Side-chain swaps in an antibody Fv against a YjgF family protein

The target was a putative translation initiation inhibitor of the YjgF family: MSTIQRIQTGPRMSKIVIHSGVVYLSGQTASGGEFASGNITEQTQAVLAKIDNLLAEAGSDKTRILSTTIYLKTMEDFATMNVAWESWINPEHTPARATVQALMASPDLRVEMSVVAACD

Starting heavy chain (HC) and light chain (LC), each numbered sequentially: VH: QVQLQESGPGLVKPSQTLSLTCSFSGFSEDIDYDLFGWIRQPSGKGLEWLAHITFMDITTYNPSLKSRLTISKDTSKNQVSLKITSVTAADTAVYFCARSYYSGLTLDSWGQGTLVTVSS VL: DIQMTQSTSSLSASVGDRVTITCRASQSIIKFLNWYQQKPGKAVKLLIYWASKLQSGVPSRFSGSGSGTDYTLTISSLQQEDFATYFCQQVFDSSITFGQGTKLEIK

All structures and effects on binding below were computed, so they are informed estimates rather than measurements.

Mutant 1. HC T60→N changed a CDR-H2 threonine that grazed target E76. With this swap in place, the binder was predicted to underperform the starting baseline. It had no reliable pose, and so faint a contact did not explain the loss.

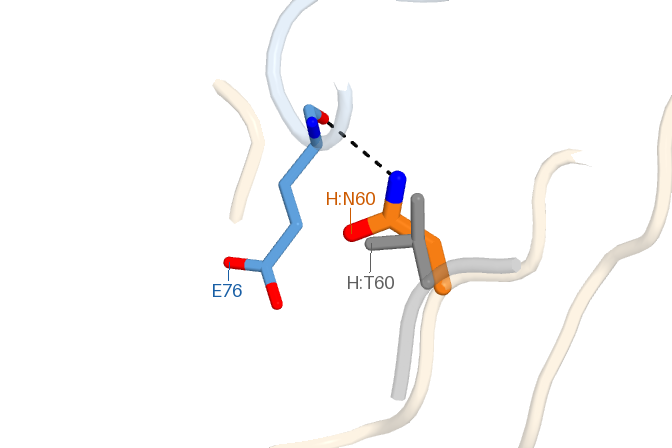
HC T60→N near target E76, with the old side chain gray, the new one orange and target residues blue. These views use one predicted model apiece and draw its polar contacts as dashes; the text follows the consensus of the predictions, so the two can differ.

Mutant 2. HC S103→G removed a CDR-H3 side chain that brushed target E86. Predicted binding improved, and this mutant became the baseline. HC G103 formed a backbone hydrogen bond to target E86, probably because glycine's flexibility let the loop turn its backbone toward the carboxylate.

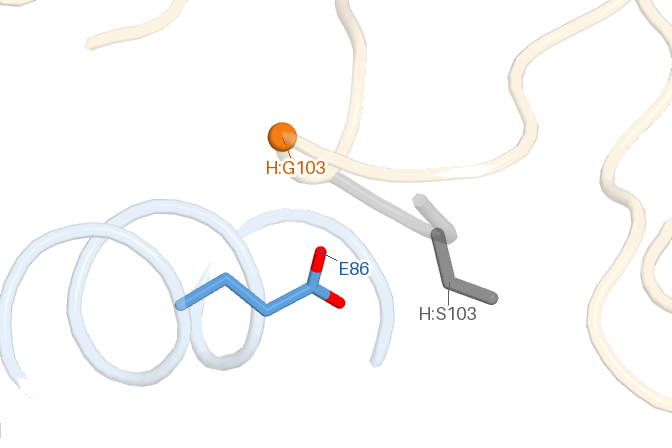
HC S103→G beside target E86, with the old binder laid onto the new pose.

Mutant 3. In HC T60→R + LC F92→L, the threonine had grazed target E76, while the CDR-L3 phenylalanine had rested against target N39, T41 and E42, its backbone hydrogen-bonded to T41. The mutant was computed to fall far below the baseline and had no dependable pose. Leucine may have covered too little of the ring's footprint, though HC T60 had already proved sensitive.

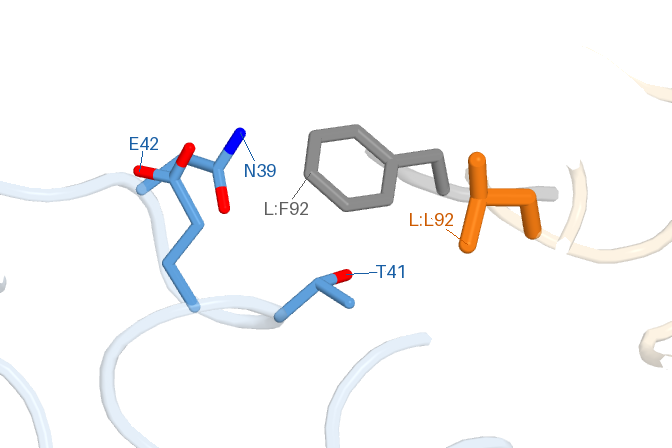
LC F92→L beside target N39, T41 and E42.

Mutant 4. LC F32→G + LC W50→S replaced a CDR-L1 ring lying on target T41, Q45, V83 and A84 and a CDR-L2 ring lying on target E86 and S87. Predicted affinity was severely compromised. No convincing complex emerged, plausibly because such small residues could not replace two broad faces against the target's helices.

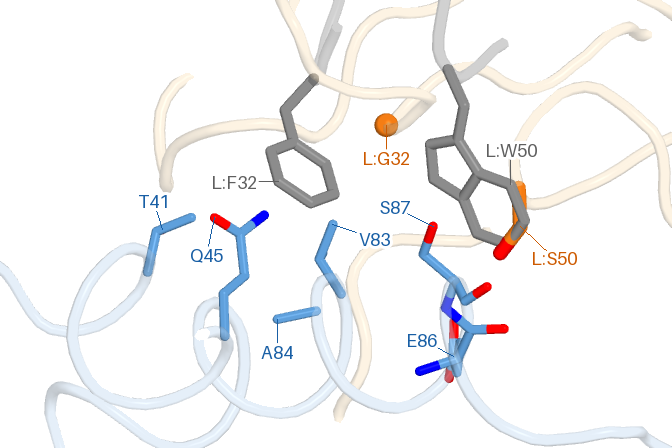
LC F32→G + LC W50→S with target T41, Q45, V83, A84, E86 and S87.

Mutant 5. LC F92→W + LC S94→G altered the CDR-L3 ring on target N39, T41 and E42 and the serine hydrogen-bonded to target T80. The model estimated that binding was greatly diminished from the baseline. The pose was uncertain; crowding by the larger indole or loss of the serine hydroxyl could have been responsible.

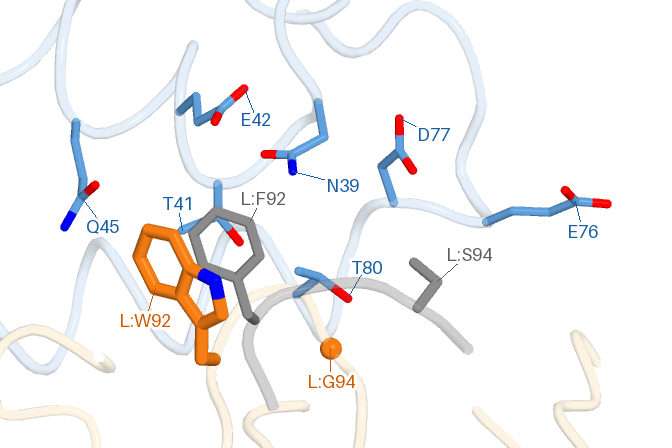
LC F92→W + LC S94→G with target N39, T41, E42, Q45, E76, D77 and T80.

Mutant 6. HC G104→N + LC F32→L changed a CDR-H3 glycine skimming target A79, V83 and E86, and the ring on target T41, Q45, V83 and A84. The pair was notable for sharply impairing predicted binding. The binder could not be placed reliably. Leucine perhaps failed to span two helices as the ring had, although asparagine could also have contributed.

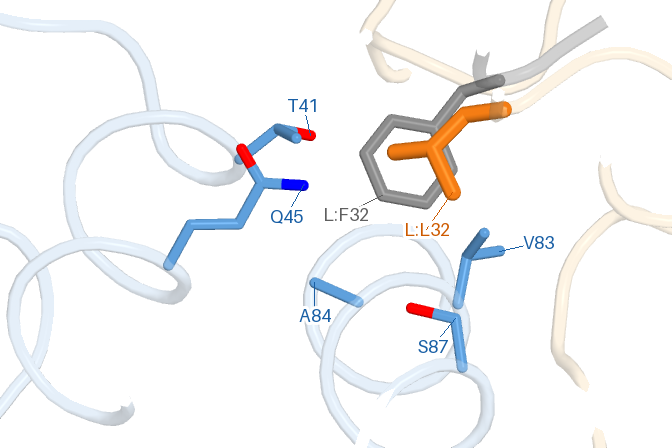
LC F32→L with target T41, Q45, V83, A84 and S87.

Mutant 7. HC Y102→G removed a CDR-H3 ring in marginal contact with target E86. With glycine in place, the binder was predicted to match the baseline, which was retained. The contact stayed marginal, suggesting that the tyrosine contributed little in this design.

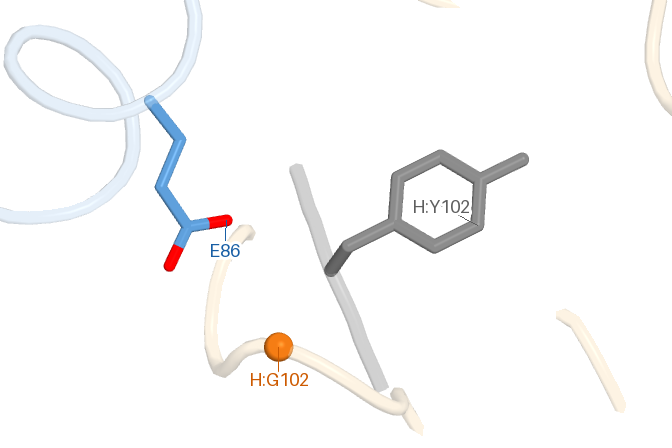
HC Y102→G near target E86.

Mutant 8. In HC I58→L + LC W50→L, the CDR-H2 isoleucine had sat against target M75 and F78, and the tryptophan against target E86 and S87. Modelled binding deteriorated steeply versus the baseline, leaving no trustworthy pose. Both swaps kept hydrophobic character, so shape or size probably mattered at one or both sites.

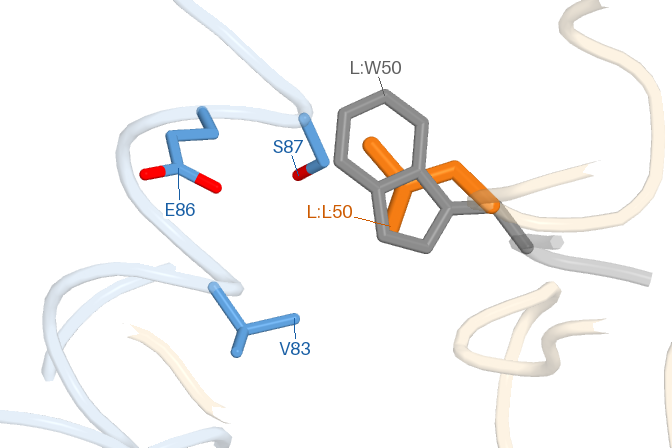
LC W50→L with target V83, E86 and S87.

Mutant 9. HC L105→F + LC I30→V changed a CDR-H3 leucine nestled against target A79 and V83 and a CDR-L1 isoleucine just reaching target Q45. On assessment, the binder was predicted to underperform the baseline badly. Its contacts were unresolved, but a rigid ring may have overfilled the leucine's space.

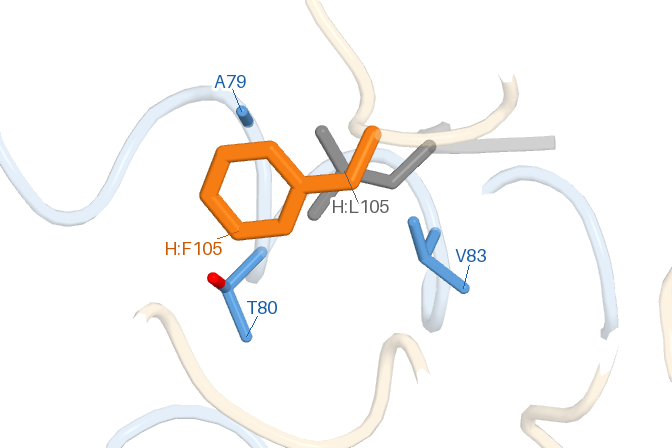
HC L105→F with target A79, T80 and V83.

Mutant 10. HC Y102→F + LC W50→Y exchanged aromatics, the first having brushed target E86 and the second having covered target E86 and S87. Expected affinity was heavily compromised, and no pose was credible. Since HC Y102 had been dispensable in mutant 7, the smaller ring at LC 50 was the likelier cause.

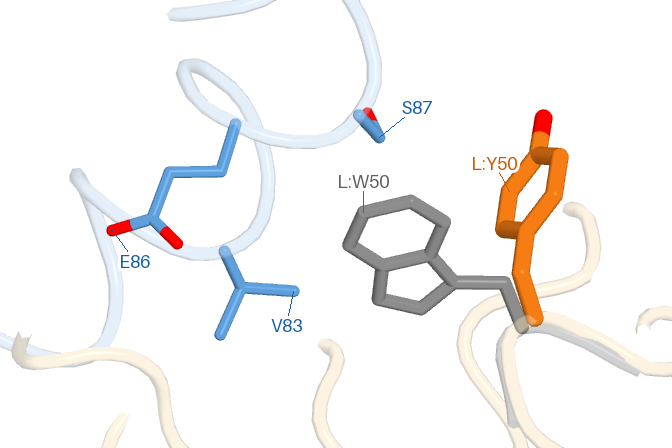
LC W50→Y with target V83, E86 and S87, the mutant laid onto the earlier design's pose.

Mutant 11. HC G104→A + LC V91→Y enlarged the glycine skimming target A79, V83 and E86 and a CDR-L3 valine pressed against target V83. The model estimated far weaker binding than the baseline's. It gave no firm pose; added bulk around target V83, especially the tyrosine, may have held the surfaces apart.

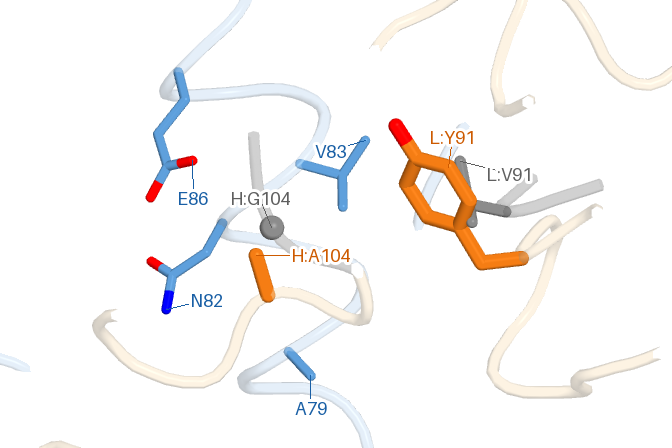
HC G104→A + LC V91→Y with target A79, N82, V83 and E86.

Mutant 12. HC G104→N + LC S94→T changed the same glycine and the serine bonded to target T80. Predicted binding hardly moved, and neither swap was kept. HC N104 lay against target V83 and E86 and hydrogen-bonded to E86, while LC T94 bonded to target D77 and T80. However, HC G103 lost its backbone bond to target E86, possibly cancelling the gains. Tolerance of asparagine here pointed to LC F32→L as the problem in mutant 6.

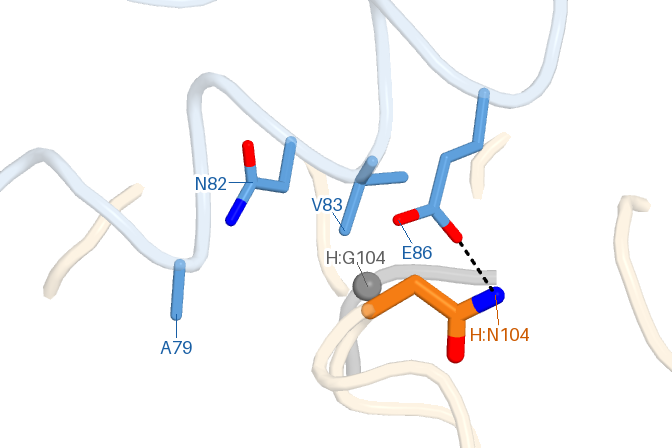
HC G104→N with target A79, N82, V83 and E86.

Mutant 13. HC T54→M + LC W50→L replaced a CDR-H2 threonine against target F78 and the indole on target E86 and S87. With both in place, the binder was predicted to trail far behind the baseline. It lacked a settled pose, like every earlier mutant without LC W50, which implicated the lost indole and left methionine's effect unknown.

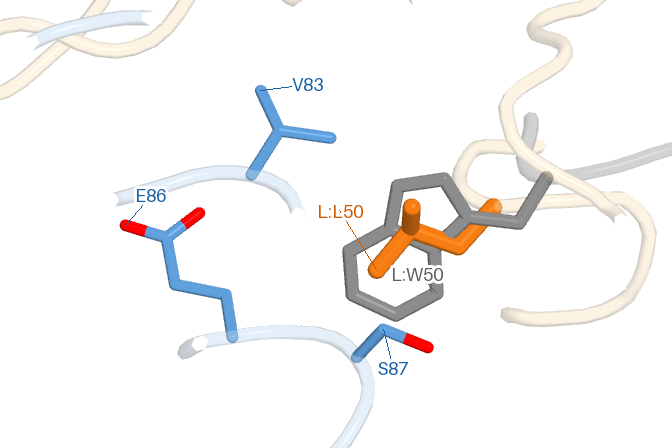
LC W50→L beside target V83, E86 and S87.

Mutant 14. LC F32→L + LC F92→V replaced two rings that shared target T41, the first also touching target Q45, V83 and A84, the second target N39 and E42. Computed binding deteriorated sharply versus the baseline. No reliable contacts could be read, but smaller, branched side chains probably covered this patch less well.

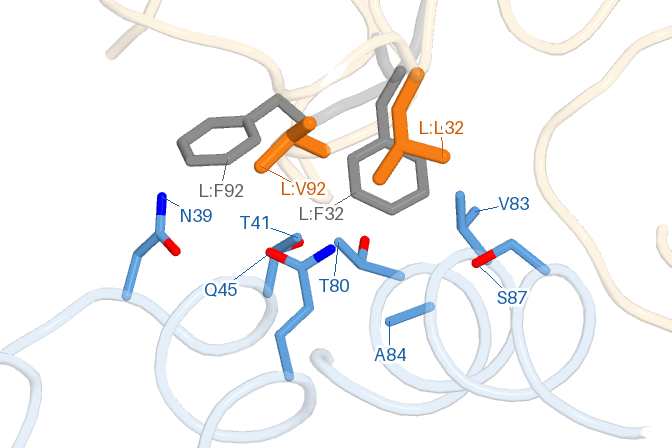
LC F32→L + LC F92→V with target N39, T41, Q45, T80, V83, A84 and S87, the mutant laid onto the earlier design's pose.

Mutant 15. In HC T59→K + HC Y101→H, the CDR-H2 threonine had grazed target E76, and the CDR-H3 tyrosine had made no lasting contact. The binder was predicted to outperform the baseline, and both swaps were carried forward. HC K59 still only grazed target E76 and HC H101 made no consistent contact, but LC S94 gained a hydrogen bond to target D77. Lysine may have complemented this acidic patch, though the contacts did not establish which swap helped.

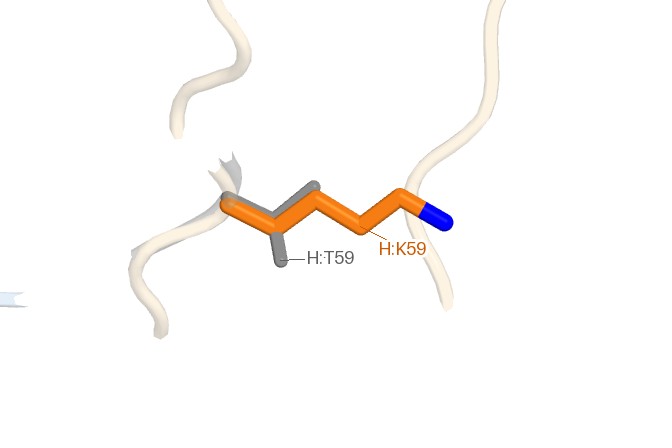
HC T59→K, with no target residue close enough to be drawn.

Mutant 16. HC G103→R + LC F32→M changed the glycine whose backbone bonded to target E86 and the ring on target T41, Q45, V83, A84 and S87. Predicted affinity fell far below the baseline's, with no dependable pose. Arginine may have restricted the loop despite its suitable charge, and flexible methionine may have substituted poorly for a flat ring.

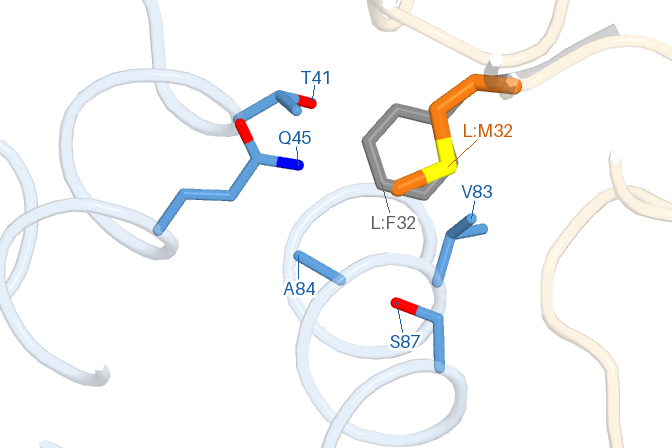
LC F32→M with target T41, Q45, V83, A84 and S87.

Mutant 17. HC T54→F + LC I96→T changed the threonine against target F78 and a CDR-L3 isoleucine without stable target contact. The model estimated that the pair boosted binding, and it became the baseline. HC F54 reached both target F78 and A79, HC Y102 settled against target E86, and LC T96 made no steady contact. Broader hydrophobic packing was a plausible reason, although neither swap was tested alone.

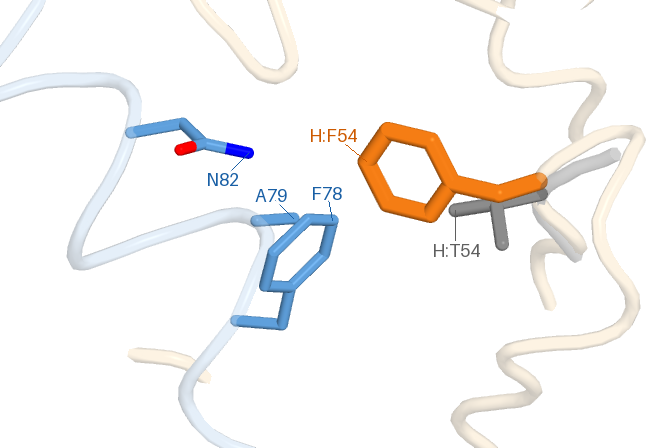
HC T54→F with target F78, A79 and N82.

The best design was mutant 17, carrying HC T54→F + HC T59→K + HC Y101→H + HC S103→G + LC I96→T. It was predicted to bind far better than the start, with a confidently modelled interface.

Final sequence: VH: QVQLQESGPGLVKPSQTLSLTCSFSGFSEDIDYDLFGWIRQPSGKGLEWLAHIFFMDIKTYNPSLKSRLTISKDTSKNQVSLKITSVTAADTAVYFCARSHYGGLTLDSWGQGTLVTVSS VL: DIQMTQSTSSLSASVGDRVTITCRASQSIIKFLNWYQQKPGKAVKLLIYWASKLQSGVPSRFSGSGSGTDYTLTISSLQQEDFATYFCQQVFDSSTTFGQGTKLEIK

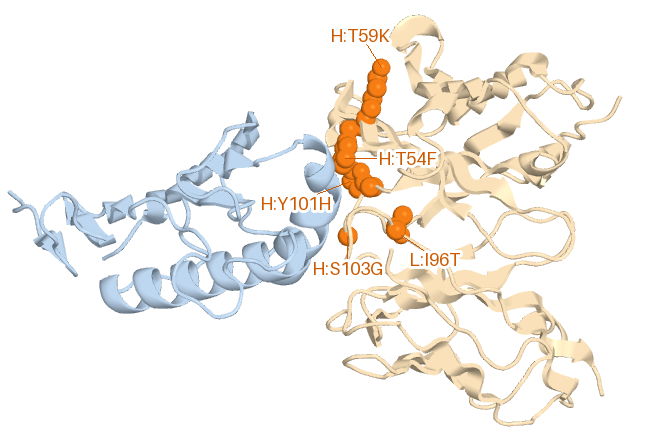
The final complex, with the target pale blue, the binder pale orange and side chains differing from the start as orange spheres.

The predictions favored three aromatic side chains on this largely helical site: LC F32 bridging target T41 and Q45 to V83, A84 and S87, LC W50 over target E86 and S87, and LC F92 on target N39, T41 and E42. Every mutant replacing one of them fared far worse, even with another aromatic, although each carried a second swap.

They also favored hydrophobic HC F54 and HC I58 around target F78, and modest aliphatics at HC L105 and LC V91 against target V83. Among polar contacts, the preferred design had HC G103 offering its backbone to target E86, the only gain isolated to one swap. It also kept a small hydroxyl residue at LC 94 for target D77 and T80, and framework HC K66 in a salt bridge with target E76.

The predictions argued against replacing the LC rings or HC T60 and, less certainly, against putting rings at HC 105 or LC 91. Extra hydrogen bonds brought no expected benefit when the HC G103 bond was lost in exchange.